Mutations in a nanobody directed against a ClpS core domain

The nanobody covers a patch of strands and an adjoining helical turn on its target, a ClpS core domain-containing adaptor protein from the Cyanobacteriota/Melainabacteria group. All structures and binding changes described here are computational predictions rather than experimental observations.

Target sequence: MSQEILEKTPDSAETKPYPNYRVLLLSDNHNTFEHIETCLTKHVPGMSRDKAHQLALKVRNDGVAVVWVGPKEVAEMYYELLKSEGLTVTIEPDI

Starting binder sequence: EVQLVESGGGVVQPGGSLRLSCVASRIDVSGHTMAWYRQTPGNQRDWLATILVSGLTNYADSVKGRFTVSRDNAKNTVYLQMNSLRPEDTALYYCRDINDDYWGQGTLVTVSS

Predicted structure:
């Protein structure tokens, strides 16, 4: 399936093979900003400390932040890595 | 364009309950992350509760156990059930579409005896 299908409207989704997935970080009462920022910079490619700090603030301020978007299998990998660090995470289709 | 209209605010005694409604137009709330905030004079808006597309919810510590966010997709409406209200819950309450960063106009809740 072509990359063009990933850019089309839902009406052309008869065989939409590869929706992206969002890895979501959720607020909780047991992870410090320091731990969140360390885990994001360690595991998420291209994650600067400044960006990780802004995501931690977004989680506090909005209850949720998107920390990665991409193919399902890769999103599942980052989900498992971040979950293994004790972060409160989930994934869902980016539709 | 997108409109979010909050309602259900009013005056209530401490320990009372209110249910706020946020009716959306021009978006389907089922496909958006929606949230509630409140604001007192001279302060920034404080986040209270978020409901994800999946239906998963998350709450600020100050309201956890007392407030419940929910959604009725058939009515295109997001709710905030507020129980065990306290005088410090007095504020202007806002609904927000986090995906597109739209805000409602707010509905006033006053908790006083």
């Amino acid at each position: 399936m072509s990359q063009e299908i990933l850019e089309k409207t839902p009406d052309s989704a008869e065989t939409k093979p590869y929706p992206n997935y969002r890895v979501l970080l959720l607020s909780d009462n047991h992870n410090t900003f320091e731990h969140i920022e360390t885990c994001l910079t360690k595991h998420v490619p291209g994650m600067s400390r400044d960006k990780a700090h802004q995501l931690a603030l977004k989680v506090r301020n909005d209850g949720v932040a998107v920390v990665w978007v991409g193919p399902k299998e890769v999103a599942e990998m980052y989900y498992e890595l971040l979950k293994s660090e004790g972060l409160t995470v989930t994934i869902e289709p980016d539709i | 364009e997108v409109q979010l209209v909050e309602s259900g605010g009013g005056v209530v005694q401490p320990g009372g309950s209110l249910r706020l409604s946020c009716v959306a137009s021009r978006i389907d709330v089922s496909g958006h992350t929606m949230a509630w905030y409140r604001q007192t004079p001279g302060n920034q808006r404080d986040w209270l509760a978020t409901i994800l597309v999946s239906g998963l919810t998350n709450y600020a510590d100050s309201v956890k156990g007392r407030f419940t966010v929910s959604r009725d997709n058939a009515k295109n409406t997001v709710y905030l059930q507020m129980n065990s209200l306290r005088p410090e819950d007095t504020a202007l309450y806002y609904c927000r579409d986090i995906n597109d960063d739209y805000w409602g106009q707010g509905t006033l809740v006053t908790v006083s005896s």

Numbering is sequential along each chain, without an antibody scheme. Initially, binder Tyr37, Trp47 and Thr50 hydrogen bond to target Asp62, which also forms a salt bridge with binder Arg96. Binder Leu52 rests on target Leu24. Each variant is built on, and compared with, the incumbent, the best design so far. Mutated positions always belong to the binder.

Changing threonine 50 to arginine and valine 53 to asparagine appears detrimental to predicted binding. In CDR2, Arg50 trades a hydrogen bond to the target's Asp62 backbone for a salt bridge with target Glu92, while Asn53 leaves the fringe of target Arg22 and Glu92 to bond with Ser27. The binder sits differently, so these polar contacts may come at the expense of the original fit.

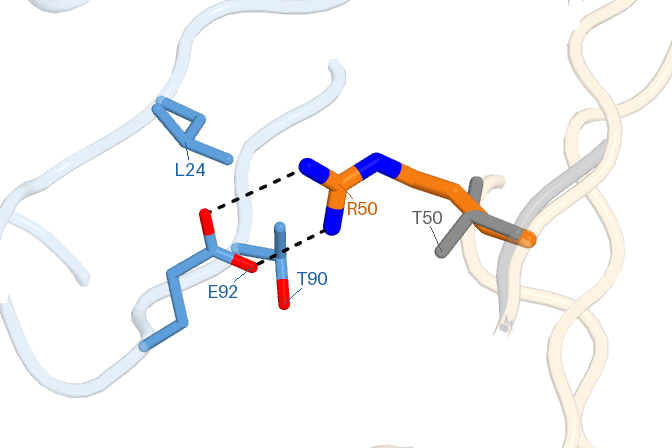
Threonine 50 to arginine near target Leu24, Thr90 and Glu92, with the old binder overlaid on the new pose (old side chain gray, new orange, target residues blue). Only one of the repeated predictions is pictured each time, with dashes for its possible hydrogen bonds; the text follows the consensus of the predictions, so the two can differ.

With arginine 96 to histidine and isoleucine 98 to leucine, both in CDR3, predicted affinity falls sharply. Arg96 pairs with target Asp62, which Ile98 only grazes, and the variant has no reliable pose. Histidine, shorter and mostly uncharged, probably cannot sustain the salt bridge.

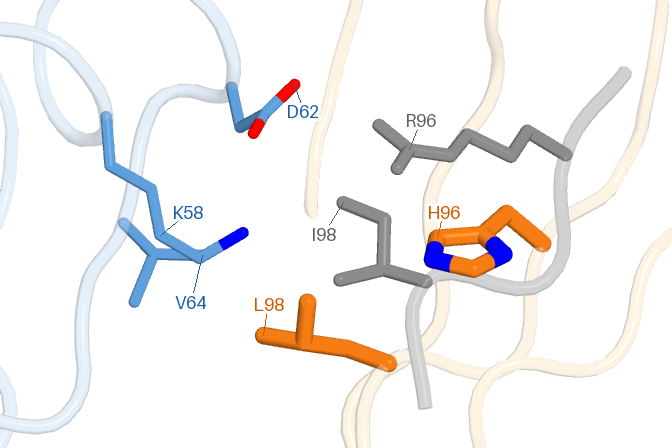
Arginine 96 to histidine and isoleucine 98 to leucine, with target Lys58, Asp62 and Val64.

For serine 54 to threonine and asparagine 58 to tyrosine, the prediction is much weaker binding than the incumbent's. Ser54 lies at the edge of target Glu92, and Asn58 bonds to the backbone of target Ser27 and Gly63. The variant cannot be placed with confidence, perhaps because a large ring fits poorly at this CDR2 site.

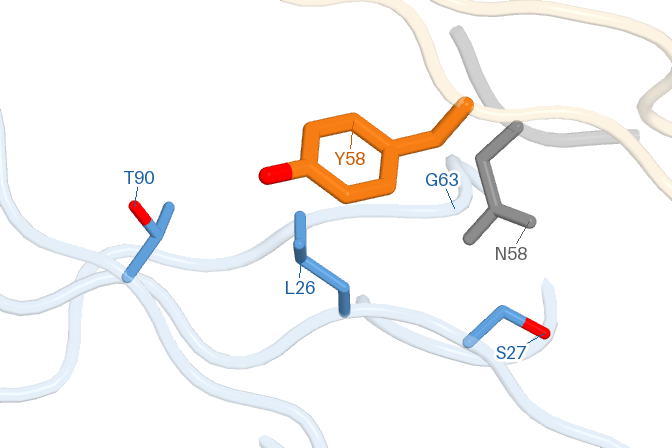
Asparagine 58 to tyrosine, with target Leu26, Ser27 and Gly63.

Modelled binding by the variant with isoleucine 98 to valine and aspartate 100 to asparagine trails that of the incumbent. Position 98 still brushes target Asp62, and position 100 has no lasting contact in either form. The contacts do not explain the loss.

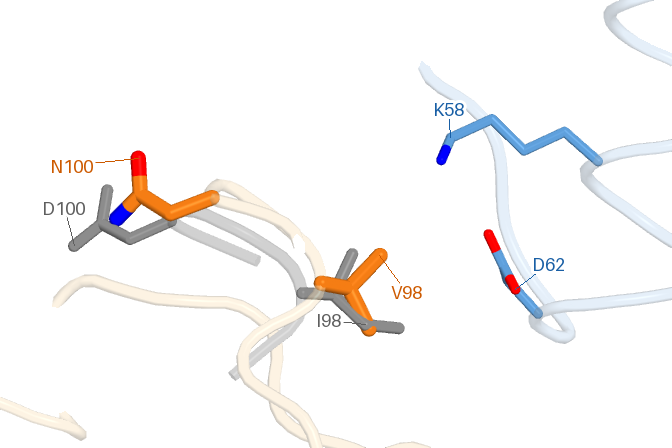
Isoleucine 98 to valine and aspartate 100 to asparagine, with target Lys58 and Asp62.

The binder with threonine 50 to serine and isoleucine 98 to valine is predicted to underperform the incumbent badly. No dependable pose emerges, although Val98 permits one in the preceding variant. Serine keeps the hydroxyl that could bond to the target's Asp62 backbone, so threonine's methyl group may help to position it.

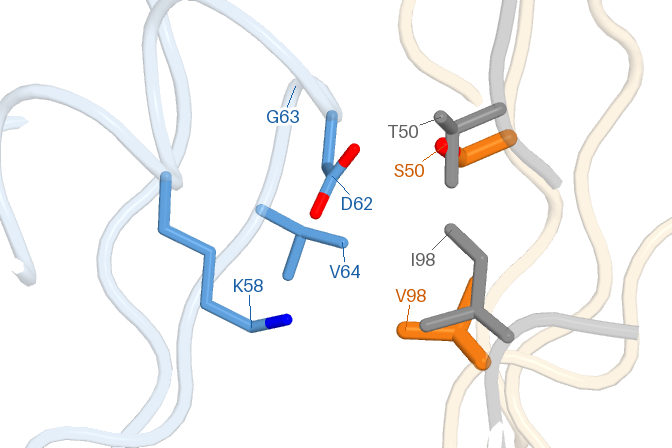
Threonine 50 to serine and isoleucine 98 to valine, with target Asp62, Gly63 and Val64.

For predicted binding, arginine 96 to leucine with asparagine 99 to alanine is strongly detrimental. The pose is again uncertain. Asn99 only skims target Arg22, whereas Arg96 supplies a charge that leucine lacks, so losing the partner of target Asp62 is the likelier cause.

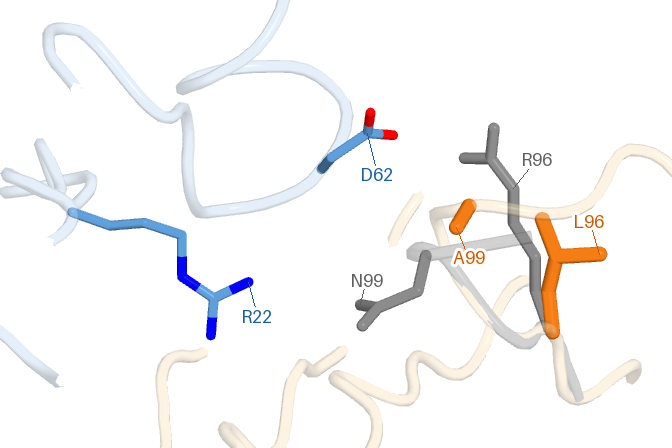
Arginine 96 to leucine and asparagine 99 to alanine, overlaid on the earlier pose, with target Arg22 and Asp62.

Changing serine 54 to isoleucine and asparagine 58 to isoleucine appears highly beneficial to predicted binding. Ile58 gives up asparagine's backbone hydrogen bonds and settles against target Leu26, while Ile54 extends a light contact with target Glu92 to Thr90 and Ile91. Covering hydrophobic surface plausibly outweighs the lost bonds, though neither mutation is tested alone. This variant becomes the incumbent.

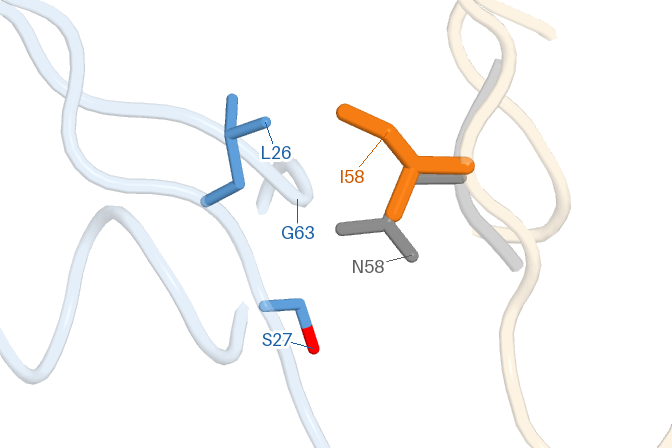
Asparagine 58 to isoleucine, with target Leu26, Ser27 and Gly63.

When aspartate 28 to isoleucine and asparagine 99 to leucine are introduced, predicted affinity falls. Position 28, in CDR1, stays clear of the target, while Leu99 turns a glancing contact with target Arg22 into packing against Arg22, Leu24 and Val66. Binder Ile58 and Ile98 also gain contacts, but binder Leu52 loses target Leu24 and Val64. Either that shift or the substitution at 28 could offset the gains.

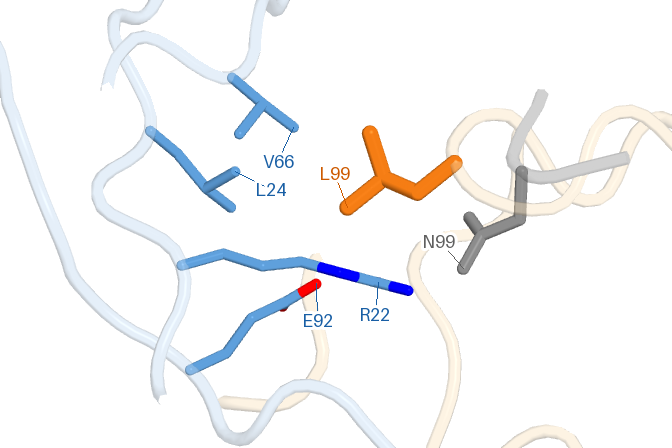
Asparagine 99 to leucine, with target Arg22, Leu24 and Val66.

For valine 53 to leucine and isoleucine 54 to tyrosine, predicted binding is essentially unchanged. Leu53 preserves valine's backbone hydrogen bond and packing with target Glu92 and also reaches Ile95. Tyr54 lies more fully against target Glu92 and Pro93. This edge seems to accept larger side chains without rewarding them, and the incumbent stands.

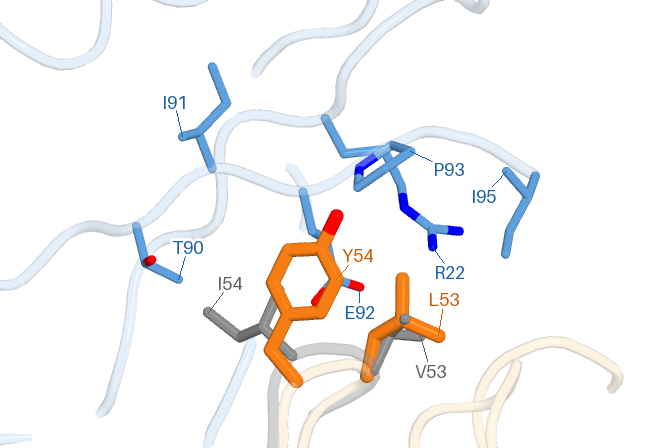
Valine 53 to leucine and isoleucine 54 to tyrosine, with target Glu92, Pro93 and Ile95.

Computed binding by the variant with leucine 52 to phenylalanine and valine 53 to leucine falls far behind the incumbent's. Leu52 nestles among target Leu24, Leu26 and Val64, and the variant has no credible pose. Since Leu53 is accommodated in the preceding variant, crowding by the phenyl ring is the more plausible explanation.

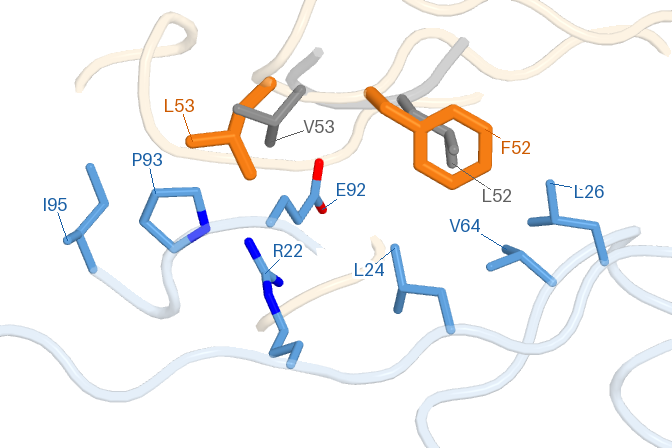
Leucine 52 to phenylalanine and valine 53 to leucine, with target Leu24, Leu26, Val64 and Glu92.

The binder with isoleucine 58 to tyrosine and asparagine 99 to tyrosine is expected to bind far more weakly than the incumbent. Tyr58 still meets target Leu26, and Tyr99 adds packing against target Arg22 and Val66, so the contacts give no clear reason. Both variants with Tyr58 fare poorly, hinting that its shape is unsuitable.

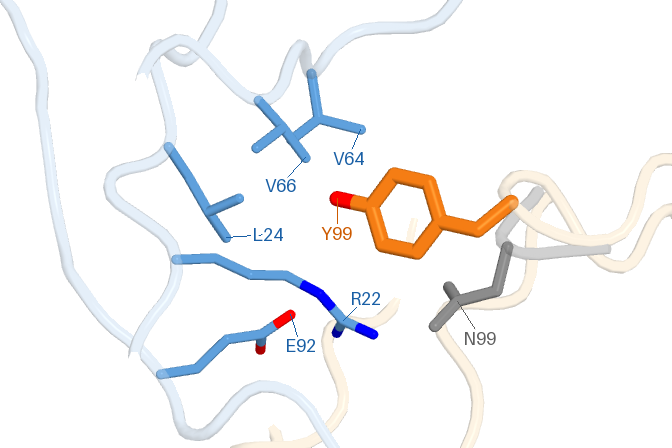
Asparagine 99 to tyrosine, with target Arg22, Val64 and Val66.

For modelled binding, leucine 52 to valine with isoleucine 98 to arginine is severely detrimental. The shorter Val52 only grazes the target leucines that Leu52 rests on. Arg98 packs against target Asp62 and bonds to its backbone, but brings a positive charge near target Lys58. Looser packing and repulsion may together outweigh the new hydrogen bonds, which include binder Thr33 to target Glu92 and binder Asn99 to target Arg22.

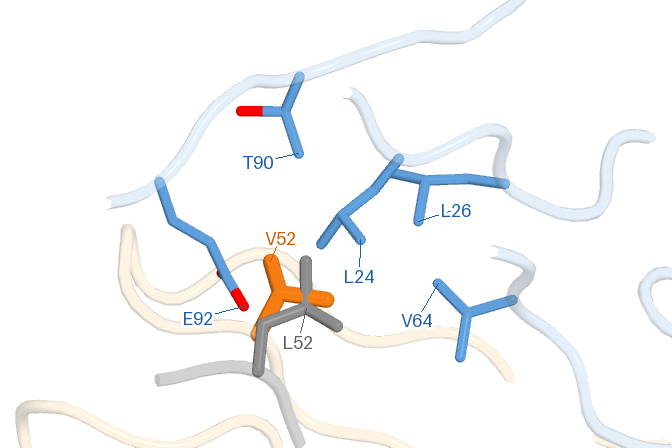
Leucine 52 to valine, with target Leu24, Leu26 and Val64.

Changing isoleucine 54 to tyrosine and arginine 96 to lysine appears unfavorable for predicted binding. Tyr54, like isoleucine, makes only light contact here. Lys96 retains both the salt bridge with target Asp62 and the proximity to target Lys58. As Tyr54 occurs in an earlier neutral variant, arginine's broader hydrogen-bonding group may matter beyond its charge.

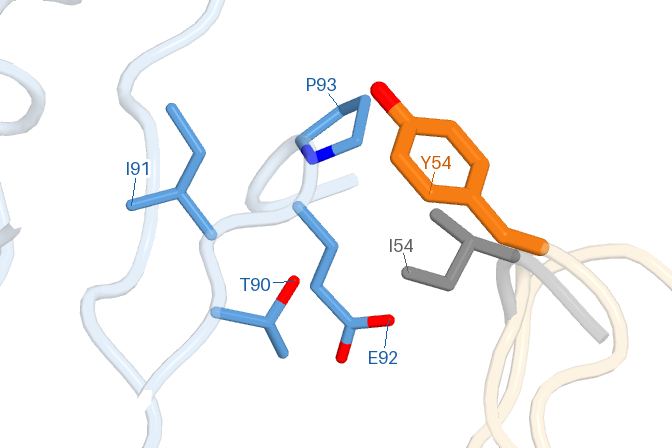
Isoleucine 54 to tyrosine, with target Ile91, Glu92 and Pro93.

With glycine 31 to leucine and threonine 33 to isoleucine, both in CDR1, predicted affinity rises. Leu31 packs against target Ile95, which glycine scarcely reaches. Ile33 extends threonine's light contacts with target Val64 and Glu92 to Arg22 and Leu24, and binder Ile54 gains a backbone hydrogen bond to Glu92. The added nonpolar bulk probably fills out the rim of the interface. The incumbent now includes both mutations.

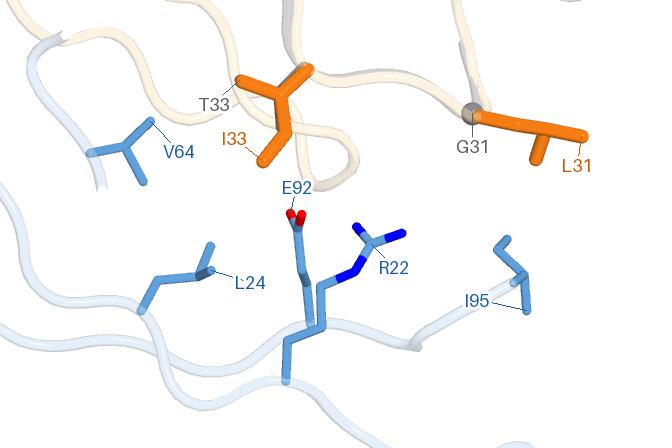
Glycine 31 to leucine and threonine 33 to isoleucine, with target Leu24, Glu92 and Ile95.

For histidine 32 to arginine and asparagine 99 to leucine, the prediction is improved binding. Neither residue at 32 holds a target contact, while Leu99 packs against target Arg22 and Val66. Binder Leu52 loses target Val64 but keeps Leu24, and binder Arg96 is no longer close to target Lys58. Leu99 also occurs in an earlier, weaker variant, so any benefit seems to depend on context. Both mutations are carried forward.

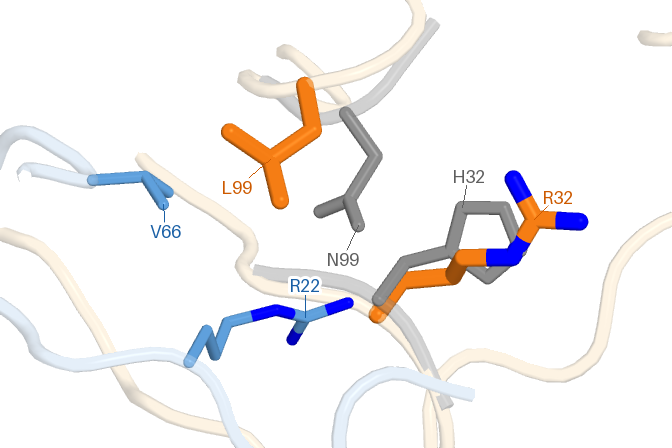
Histidine 32 to arginine and asparagine 99 to leucine, with target Arg22 and Val66.

Predicted binding by the variant with leucine 31 to tryptophan and leucine 52 to aspartate lags far behind the incumbent's. The replaced leucines rest on target Ile95 and Leu24, respectively, and the variant has no trustworthy pose. Burying a carboxylate against hydrophobic surface is probably costly, and tryptophan's bulk may contribute.

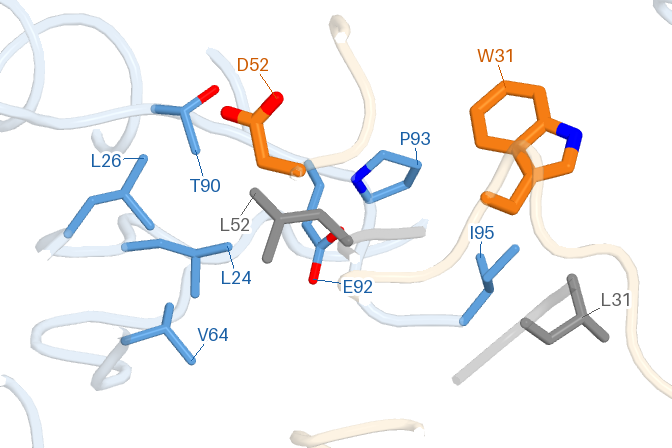
Leucine 31 to tryptophan and leucine 52 to aspartate, with target Leu24, Leu26 and Ile95.

The binder with leucine 52 to methionine and valine 53 to serine is predicted to underperform the incumbent. Met52 keeps target Leu24 and adds Leu26. Ser53 retains the backbone bond to target Glu92 but exchanges valine's packing for another hydrogen bond. Despite added contacts from binder Leu56 and Ile58, methionine's flexibility or the lost valine packing may be costly.

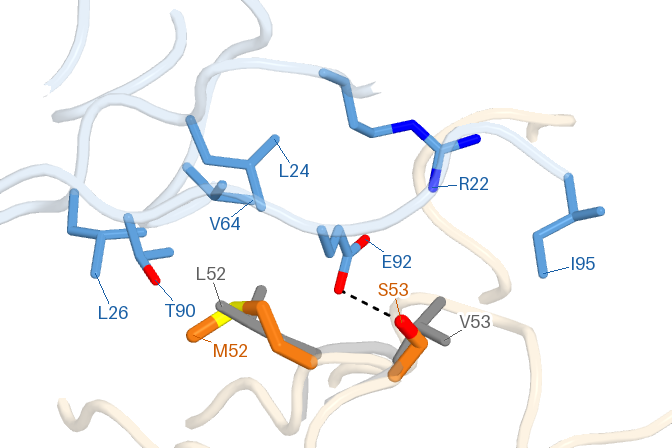
Leucine 52 to methionine and valine 53 to serine, with target Leu24, Leu26 and Glu92.

The best design overall carries Leu31, Arg32, Ile33, Ile54, Ile58 and Leu99. It has a confidently modelled interface and is predicted to bind far better than the starting nanobody.

Final binder sequence: EVQLVESGGGVVQPGGSLRLSCVASRIDVSLRIMAWYRQTPGNQRDWLATILVIGLTIYADSVKGRFTVSRDNAKNTVYLQMNSLRPEDTALYYCRDILDDYWGQGTLVTVSS

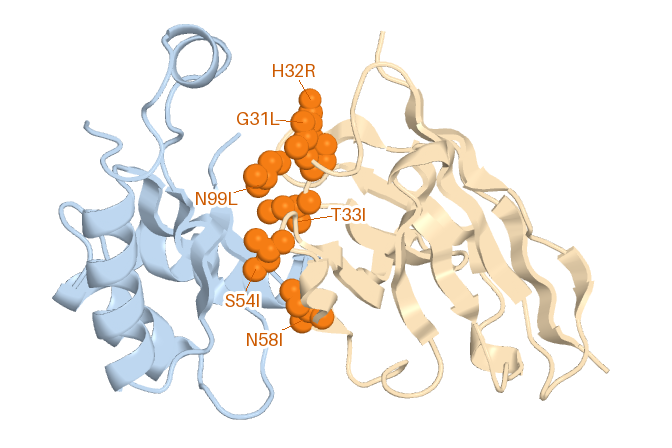
The final complex, with the target pale blue, the binder pale orange and side chains that differ from the start as orange spheres.

The predictions favor a polar anchor beside a spread of aliphatic contacts. Target Asp62 is best served by binder Arg96, with hydrogen bonds from Tyr37, Trp47 and Thr50. Along the strands and nearby loop, the favored arrangement places binder Leu52 and Ile33 on target Leu24, Ile58 on Leu26, Leu99 on Arg22 and Val66, and Leu31 on Ile95. Binder Val53 and Ile54 meet target Glu92 through backbone hydrogen bonds and packing. Because mutations come in pairs, individual preferences remain inferences. The predictions argue against replacing binder Arg96, Thr50 or Leu52, placing tyrosine at 58, or adding positive charge near target Lys58, and they do not consistently reward extra contacts.